# Mutating a minibinder against a Jeotgalicoccus DUF1027 domain-containing protein

Target sequence: MITIDHMNFELVENYRDAFDEKVFIEKYSELLNKYDYIVGDVGYEKLRLAGFYKNSKRKVEPDKRVNAIEEYLNEYCNFGCAYFILRKVSKQELKEQAEKSVPEPTEEVNEEAGS

Starting binder sequence: NNLSEGEREEIRKEVRKIIKSLYRIDRRLMALAESLGDGEETKEIKQKTKEASDVVDLTILKLDDILDEVYKMAQ

All structures and effects on binding described here come from computation, and none has been measured.

## Design 1: glutamate 34 to asparagine, aspartate 57 to proline, leucine 67 to phenylalanine

Binder Glu34, in helix 1, rests on target Tyr44. In helix 2, Asp57 forms a salt bridge with target Lys46 and lies against target Arg48, while Leu67 grazes target Glu61. Together, the mutations greatly weaken predicted binding, and the starting design remains the parent. No reliable bound structure emerges. A helix-distorting proline is a plausible cause, though it is not tested alone.

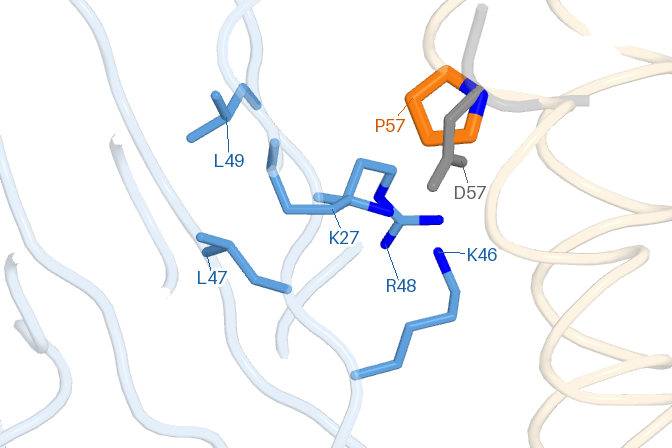
Aspartate 57 to proline, overlaid on the parent's pose near target Lys27, Lys46 and Arg48, with the old side chain gray, the new one orange and target residues blue. Throughout, dashed lines are the polar contacts of just the one model drawn; the description keeps to bonds found in a majority of the models.

## Design 2: aspartate 65 to lysine

Binder Asp65, in helix 2, pairs with target Lys34. The mutation leaves a weaker predicted binder and is dropped. Lys65 leans on target Leu31, which probably cannot make up for replacing a salt bridge with a like charge.

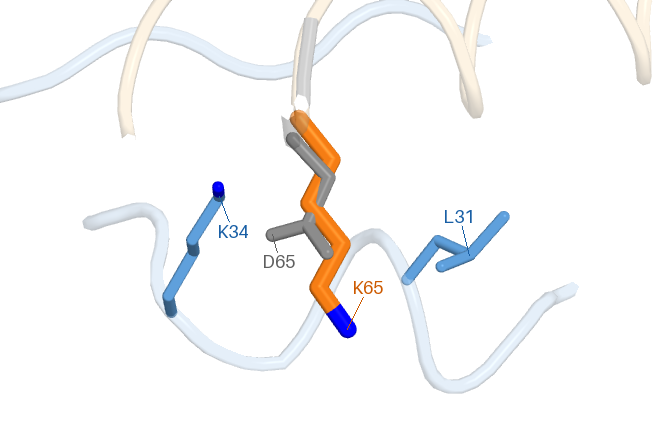
Aspartate 65 to lysine, with target Leu31 and Lys34.

## Design 3: lysine 50 to leucine

Binder Lys50, in helix 2, forms a salt bridge with target Glu45. The prediction for this mutation is probably a better binder, and it becomes the parent. Leu50 only brushes target Tyr44 and Lys46. Despite the lost bridge, a nonpolar side chain may sit more comfortably beside that aromatic ring and positive charge.

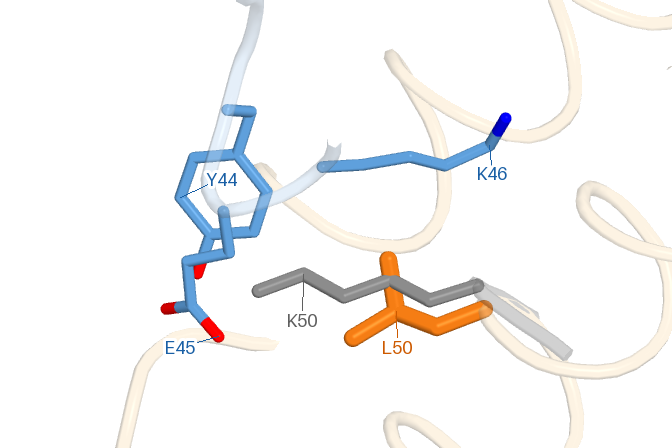
Lysine 50 to leucine, with target Tyr44, Glu45 and Lys46.

## Design 4: threonine 49 to valine, leucine 67 to alanine

In binder helix 2, Thr49 has no lasting target contact and Leu67 skims target Glu61. Carrying both mutations, the binder is predicted to bind better than the parent and replaces it. The new residues touch the target no more than the old. Elsewhere, binder Asp57 gains a salt bridge to target Lys27, while binder Arg16 loses one to target Asp63. The benefit may be indirect and cannot be assigned to either mutation.

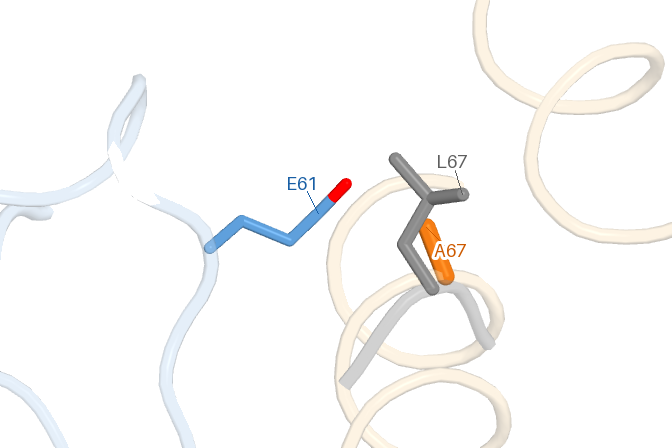
Leucine 67 to alanine, with target Glu61.

## Design 5: arginine 8 to tyrosine, methionine 30 to isoleucine, glutamate 69 to lysine

Binder Met30, in helix 1, lies against target Tyr44 and Lys46, whereas Arg8 and Glu69 make no persistent target contact. The variant's computed affinity seems higher than the parent's, so all three mutations are carried forward. Ile30 keeps the same partners, Tyr8 and Lys69 stay uninvolved, and binder Leu50 now settles against target Lys46. Snugger packing might help, but the contacts do not single out a cause.

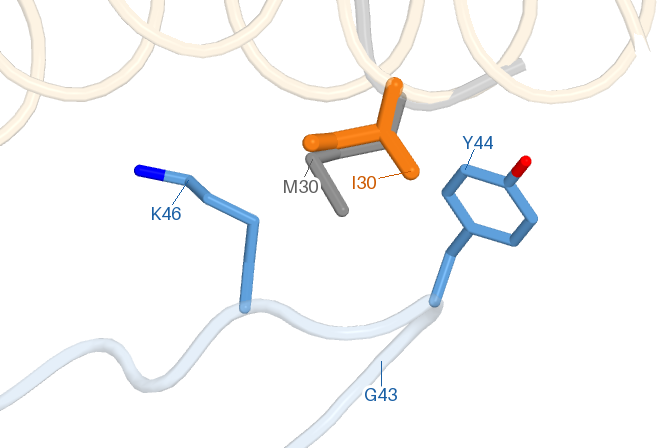
Methionine 30 to isoleucine, with target Gly43, Tyr44 and Lys46.

## Design 6: arginine 16 to histidine, aspartate 65 to proline, tyrosine 71 to glutamate

Binder Arg16, in helix 1, pairs with target Glu61, and Asp65 with target Lys34. Tyr71, late in helix 2, covers target Lys59, Val60 and Glu61. This binder should bind far less avidly than the parent and is discarded. His16 hydrogen-bonds to target Asp63, Pro65 hardly reaches target Lys34, and Glu71 puts negative charge beside target Glu61. Lost salt bridges, repulsion and a helical proline could all contribute.

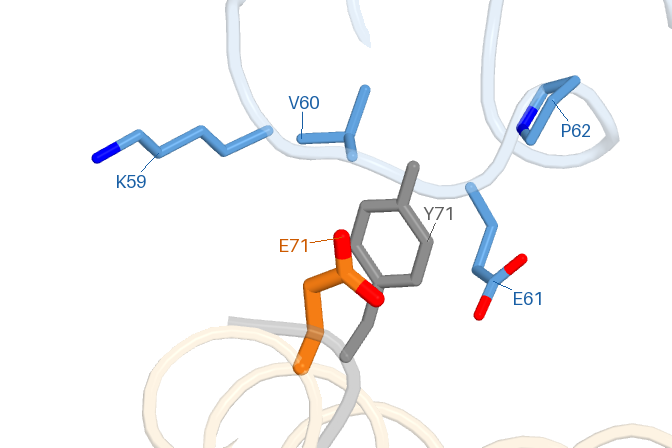
Tyrosine 71 to glutamate, with target Lys59, Val60, Glu61 and Pro62.

## Design 7: aspartate 64 to glutamine

Binder Asp64, in helix 2, makes a salt bridge with target Lys64. The mutation weakens predicted binding and is not kept. Gln64 still touches the lysine but is neutral, suggesting that the charge matters more than the contact.

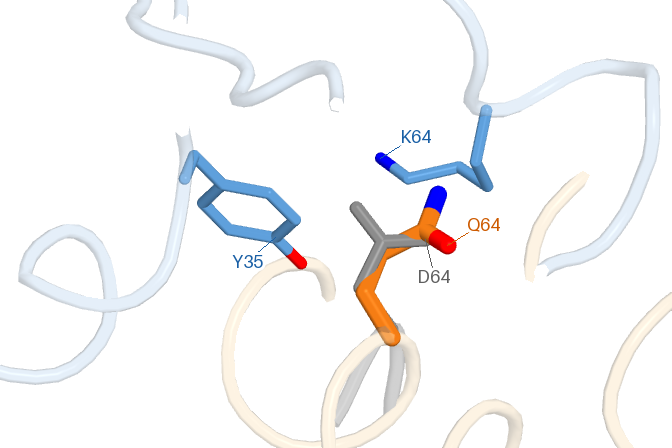
Aspartate 64 to glutamine, with target Tyr35 and Lys64.

## Design 8: tyrosine 23 to phenylalanine, leucine 58 to lysine, leucine 61 to valine

Binder Tyr23, in helix 1, sits against target Arg48 and Tyr76 and hydrogen-bonds to target Tyr72. In helix 2, Leu58 grazes target Ser29 and Leu31, and Leu61 meets target Leu31 and Leu32. The mutations yield a weaker binder in the model, so the parent stands. Phe23 keeps the packing but lacks the hydrogen-bonding hydroxyl, Lys58 loses touch with the target, and Val61 meets the same leucines with less bulk. Any of these might be responsible.

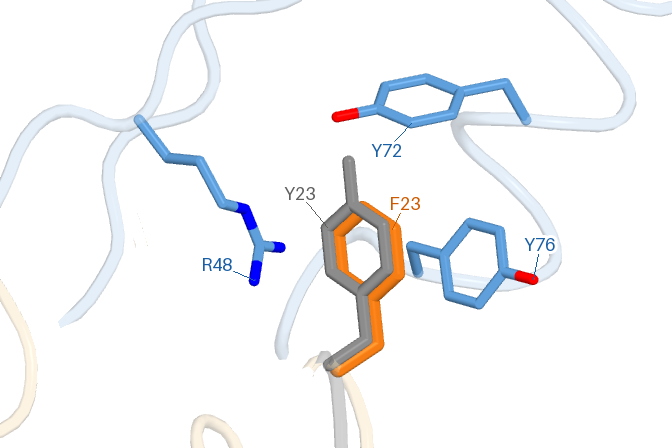
Tyrosine 23 to phenylalanine, with target Arg48, Tyr72 and Tyr76.

## Design 9: aspartate 38 to valine, lysine 46 to asparagine, leucine 61 to serine

Binder Asp38, in the loop between the helices, lies near the like-charged target Glu45. Binder Lys46, in helix 2, leans on and hydrogen-bonds to target Tyr44, and Leu61 contacts target Leu31 and Leu32. The computed verdict is probably a much worse binder, which is set aside. Val38 removes the like charge and Asn46 retains the hydrogen bond without the packing, while Ser61 scarcely reaches target Leu31. Lost nonpolar contact likely outweighs any relief from repulsion.

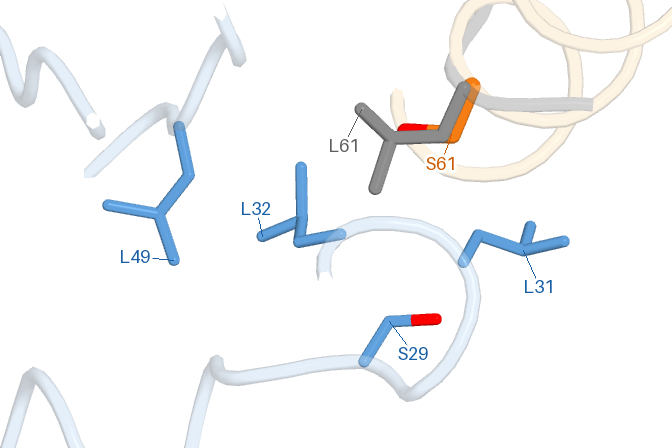
Leucine 61 to serine, with target Ser29, Leu31, Leu32 and Leu49.

## Design 10: lysine 46 to aspartate

The binder's Lys46 rests along target Tyr44 and hydrogen-bonds to it. With this mutation, the binder is expected to bind worse than the parent, which stays. Asp46 holds no stable target contact. It may be too short to lie along the ring, and its charge may be unwelcome near target Glu45.

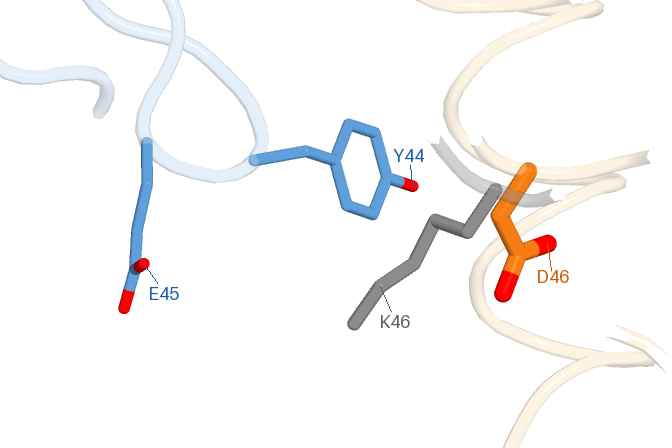
Binder lysine 46 to aspartate, with target Tyr44 and Glu45.

## Design 11: aspartate 26 to tyrosine, leucine 50 to glutamine

Binder Asp26, in helix 1, pairs with target Arg48, and Leu50 presses on target Lys46. Predicted affinity appears lower than the parent's, and neither mutation is retained. Tyr26 lies against the arginine without a salt bridge, Gln50 makes only glancing contact, and binder Lys46 lets go of target Tyr44. Both the lost charge and the looser packing could be costly.

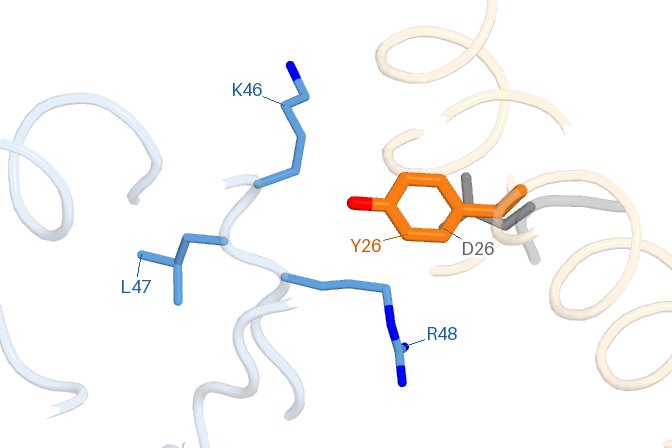
Aspartate 26 to tyrosine, with target Lys46, Leu47 and Arg48.

## Design 12: lysine 20 to glutamate

Binder Lys20, in helix 1, forms a salt bridge with target Glu75. The mutant should bind about as avidly as the parent and does not replace it. Glu20 just brushes target Tyr76, while binder Arg27 gains a hydrogen bond to the backbone of target Glu75. The original bridge may contribute little, or new contacts may offset its loss.

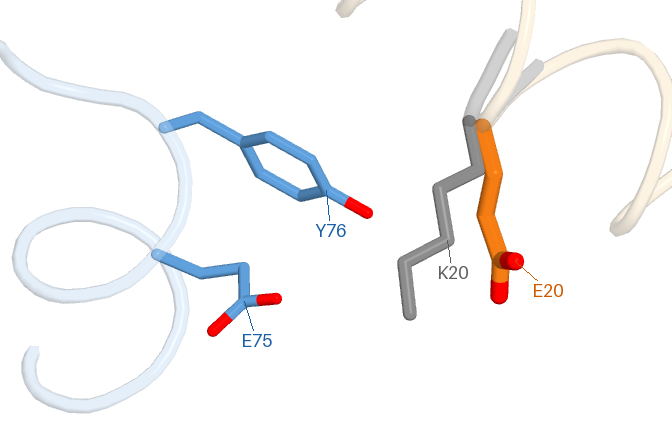
Lysine 20 to glutamate, with target Glu75 and Tyr76.

## Design 13: arginine 16 to tryptophan

Binder Arg16 is paired with target Glu61. The mutation sharply weakens modelled binding and is rejected. Trp16 spreads over target Glu61, Asp63 and Lys64, while binder Tyr23 loses its packing with target Arg48 and its hydrogen bond to target Tyr72. This charged loop apparently prefers a positive partner, and the bulky ring may also shift helix 1.

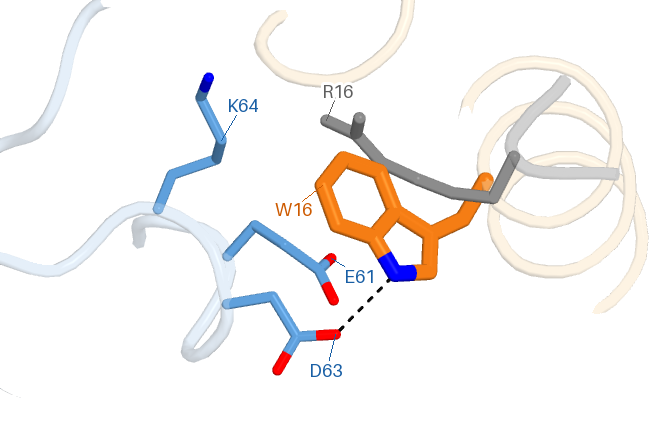
Arginine 16 to tryptophan, with target Glu61, Asp63 and Lys64.

## Design 14: leucine 50 to phenylalanine, tyrosine 71 to phenylalanine

Binder Leu50 touches target Lys46, and Tyr71 lies over target Lys59, Val60 and Glu61. The mutations leave a roughly equally good predicted binder, and the parent is retained. Phe50 reaches target Tyr44 as well as Lys46, and Phe71 keeps the tyrosine's partners. Unless opposing effects cancel, position 50 accepts a larger nonpolar residue and position 71 needs no hydroxyl.

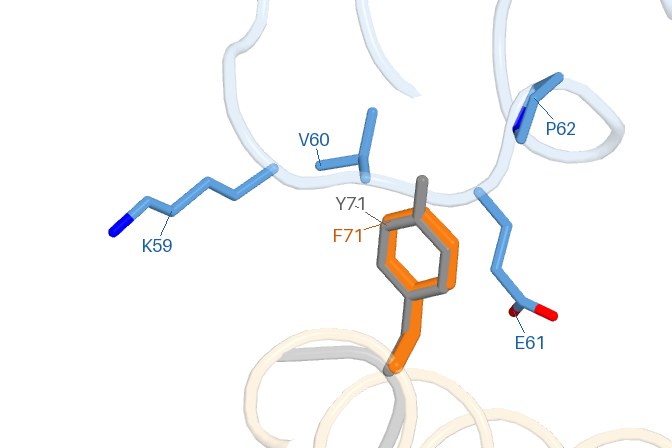
Tyrosine 71 to phenylalanine, with target Lys59, Val60, Glu61 and Pro62.

## Design 15: leucine 61 to phenylalanine, aspartate 68 to threonine

Binder Leu61 sits on target Leu31 and Leu32. Further along helix 2, Asp68 pairs with target Lys34 and both touches and hydrogen-bonds to target Tyr53. The model points to what is probably a far worse binder, so it is dropped. Phe61 extends to target Ser29 and Leu49, while Thr68 merely rests against target Lys34. Losing the aspartate's polar network is a likely cost, and the ring may add to it.

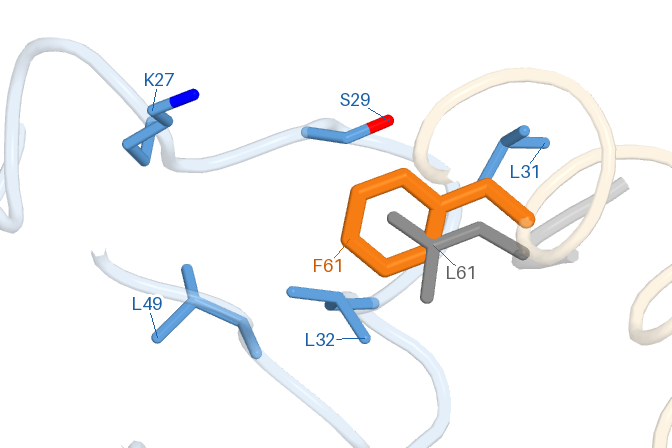
Leucine 61 to phenylalanine, with target Ser29, Leu31, Leu32 and Leu49.

## Design 16: aspartate 64 to tyrosine

Binder Asp64 offsets the charge of target Lys64. Carrying tyrosine here, the binder is predicted to bind worse than the parent and is not adopted. Tyr64 lies against the lysine without forming a salt bridge. As with glutamine, neutral contact seems a poor substitute for negative charge.

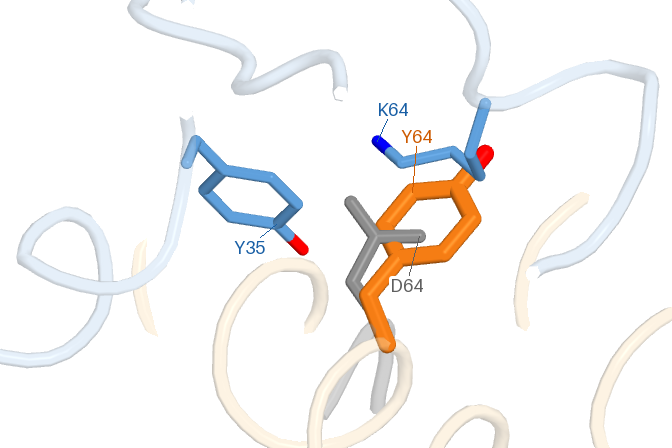
Aspartate 64 to tyrosine, with target Tyr35 and Lys64.

## Design 17: arginine 16 to asparagine, aspartate 26 to tyrosine

Binder Arg16 and Asp26 form salt bridges with target Glu61 and Arg48, respectively. The variant's modelled affinity looks lower than the parent's, so the parent continues. Asn16 hydrogen-bonds to the glutamate and Tyr26 leans on the arginine. The partners are unchanged, which suggests that the missing charge pairing matters at one or both sites.

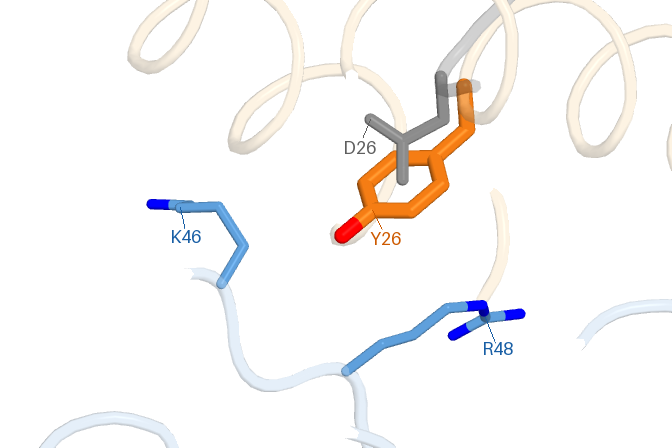
Aspartate 26 to tyrosine, with target Lys46 and Arg48.

## Design 18: arginine 12 to valine, aspartate 26 to glycine, aspartate 54 to methionine

Binder Arg12, in helix 1, lies against and pairs with target Glu61. Asp26 pairs with target Arg48, and Asp54, in helix 2, with target Lys27 and Lys46. The resulting binder should bind much less avidly than the parent and is discarded. Val12 hardly reaches the glutamate, and Gly26 and Met54 keep no regular target contact. The combined loss of salt bridges probably explains this, and glycine may also loosen the helix.

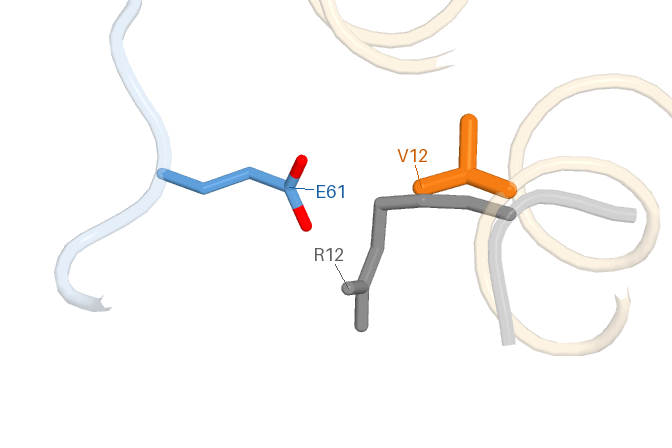
Arginine 12 to valine, with target Glu61.

## Design 19: leucine 61 to phenylalanine

Binder Leu61 nestles against target Leu31 and Leu32. On its own, this mutation weakens predicted binding and is not kept. Phe61 again adds target Ser29 and Leu49, but binder Lys62 loses contact with target Leu31 and binder Asp57 stops packing against target Lys27. The ring may crowd the site. The drop is smaller than in design 15, implying that aspartate 68 to threonine adds a cost there.

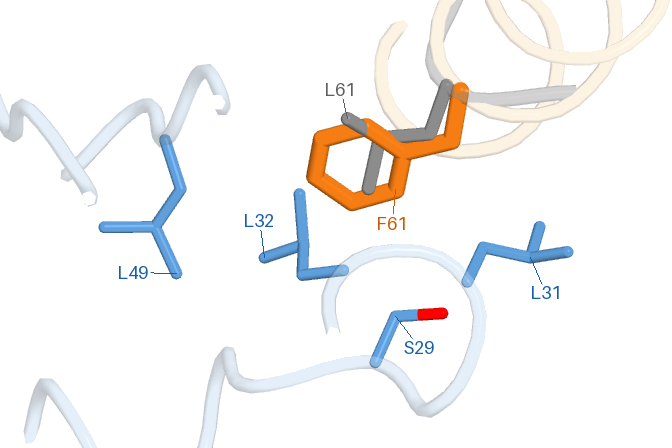
Leucine 61 to phenylalanine alone, with target Ser29, Leu31, Leu32 and Leu49.

## The best design and what the target wants

Design 5 is the best overall, with a confidently modelled interface and predicted binding far better than at the start. It carries Tyr8, Ile30, Val49, Leu50, Ala67 and Lys69.

Final binder sequence: NNLSEGEYEEIRKEVRKIIKSLYRIDRRLIALAESLGDGEETKEIKQKVLEASDVVDLTILKLDDIADKVYKMAQ

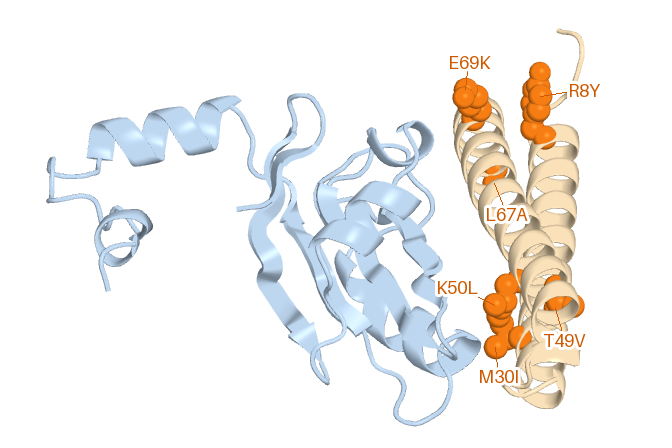
The final complex, with the target pale blue, the binder pale orange and side chains that differ from the start as orange spheres.

The predictions favor an acidic binder face against the target's basic residues. Single mutations support Asp64 opposite target Lys64 and Asp65 opposite target Lys34. Combined mutations are consistent with keeping Asp26 at target Arg48, Asp54 and Asp57 at target Lys27 and Lys46, and Asp68 at target Lys34 and Tyr53. Target Glu61 calls for positive charge from binder Arg16 and possibly Arg12, whereas the salt bridge from binder Lys20 appears dispensable.

Around target Tyr44 and Lys46, the predictions favor nonpolar binder residues at 30 and 50 and a long lysine at 46. Leucine at binder position 61 appears well sized for target Leu31 and Leu32. Aromatic rings seem to suit binder positions 23 and 71, although neither is tested alone.

The changes to avoid, by these predictions, are neutralizing or reversing the main charge pairs, trading them for bulky rings, changing the size of binder residue 61 and, probably, putting proline into helix 2.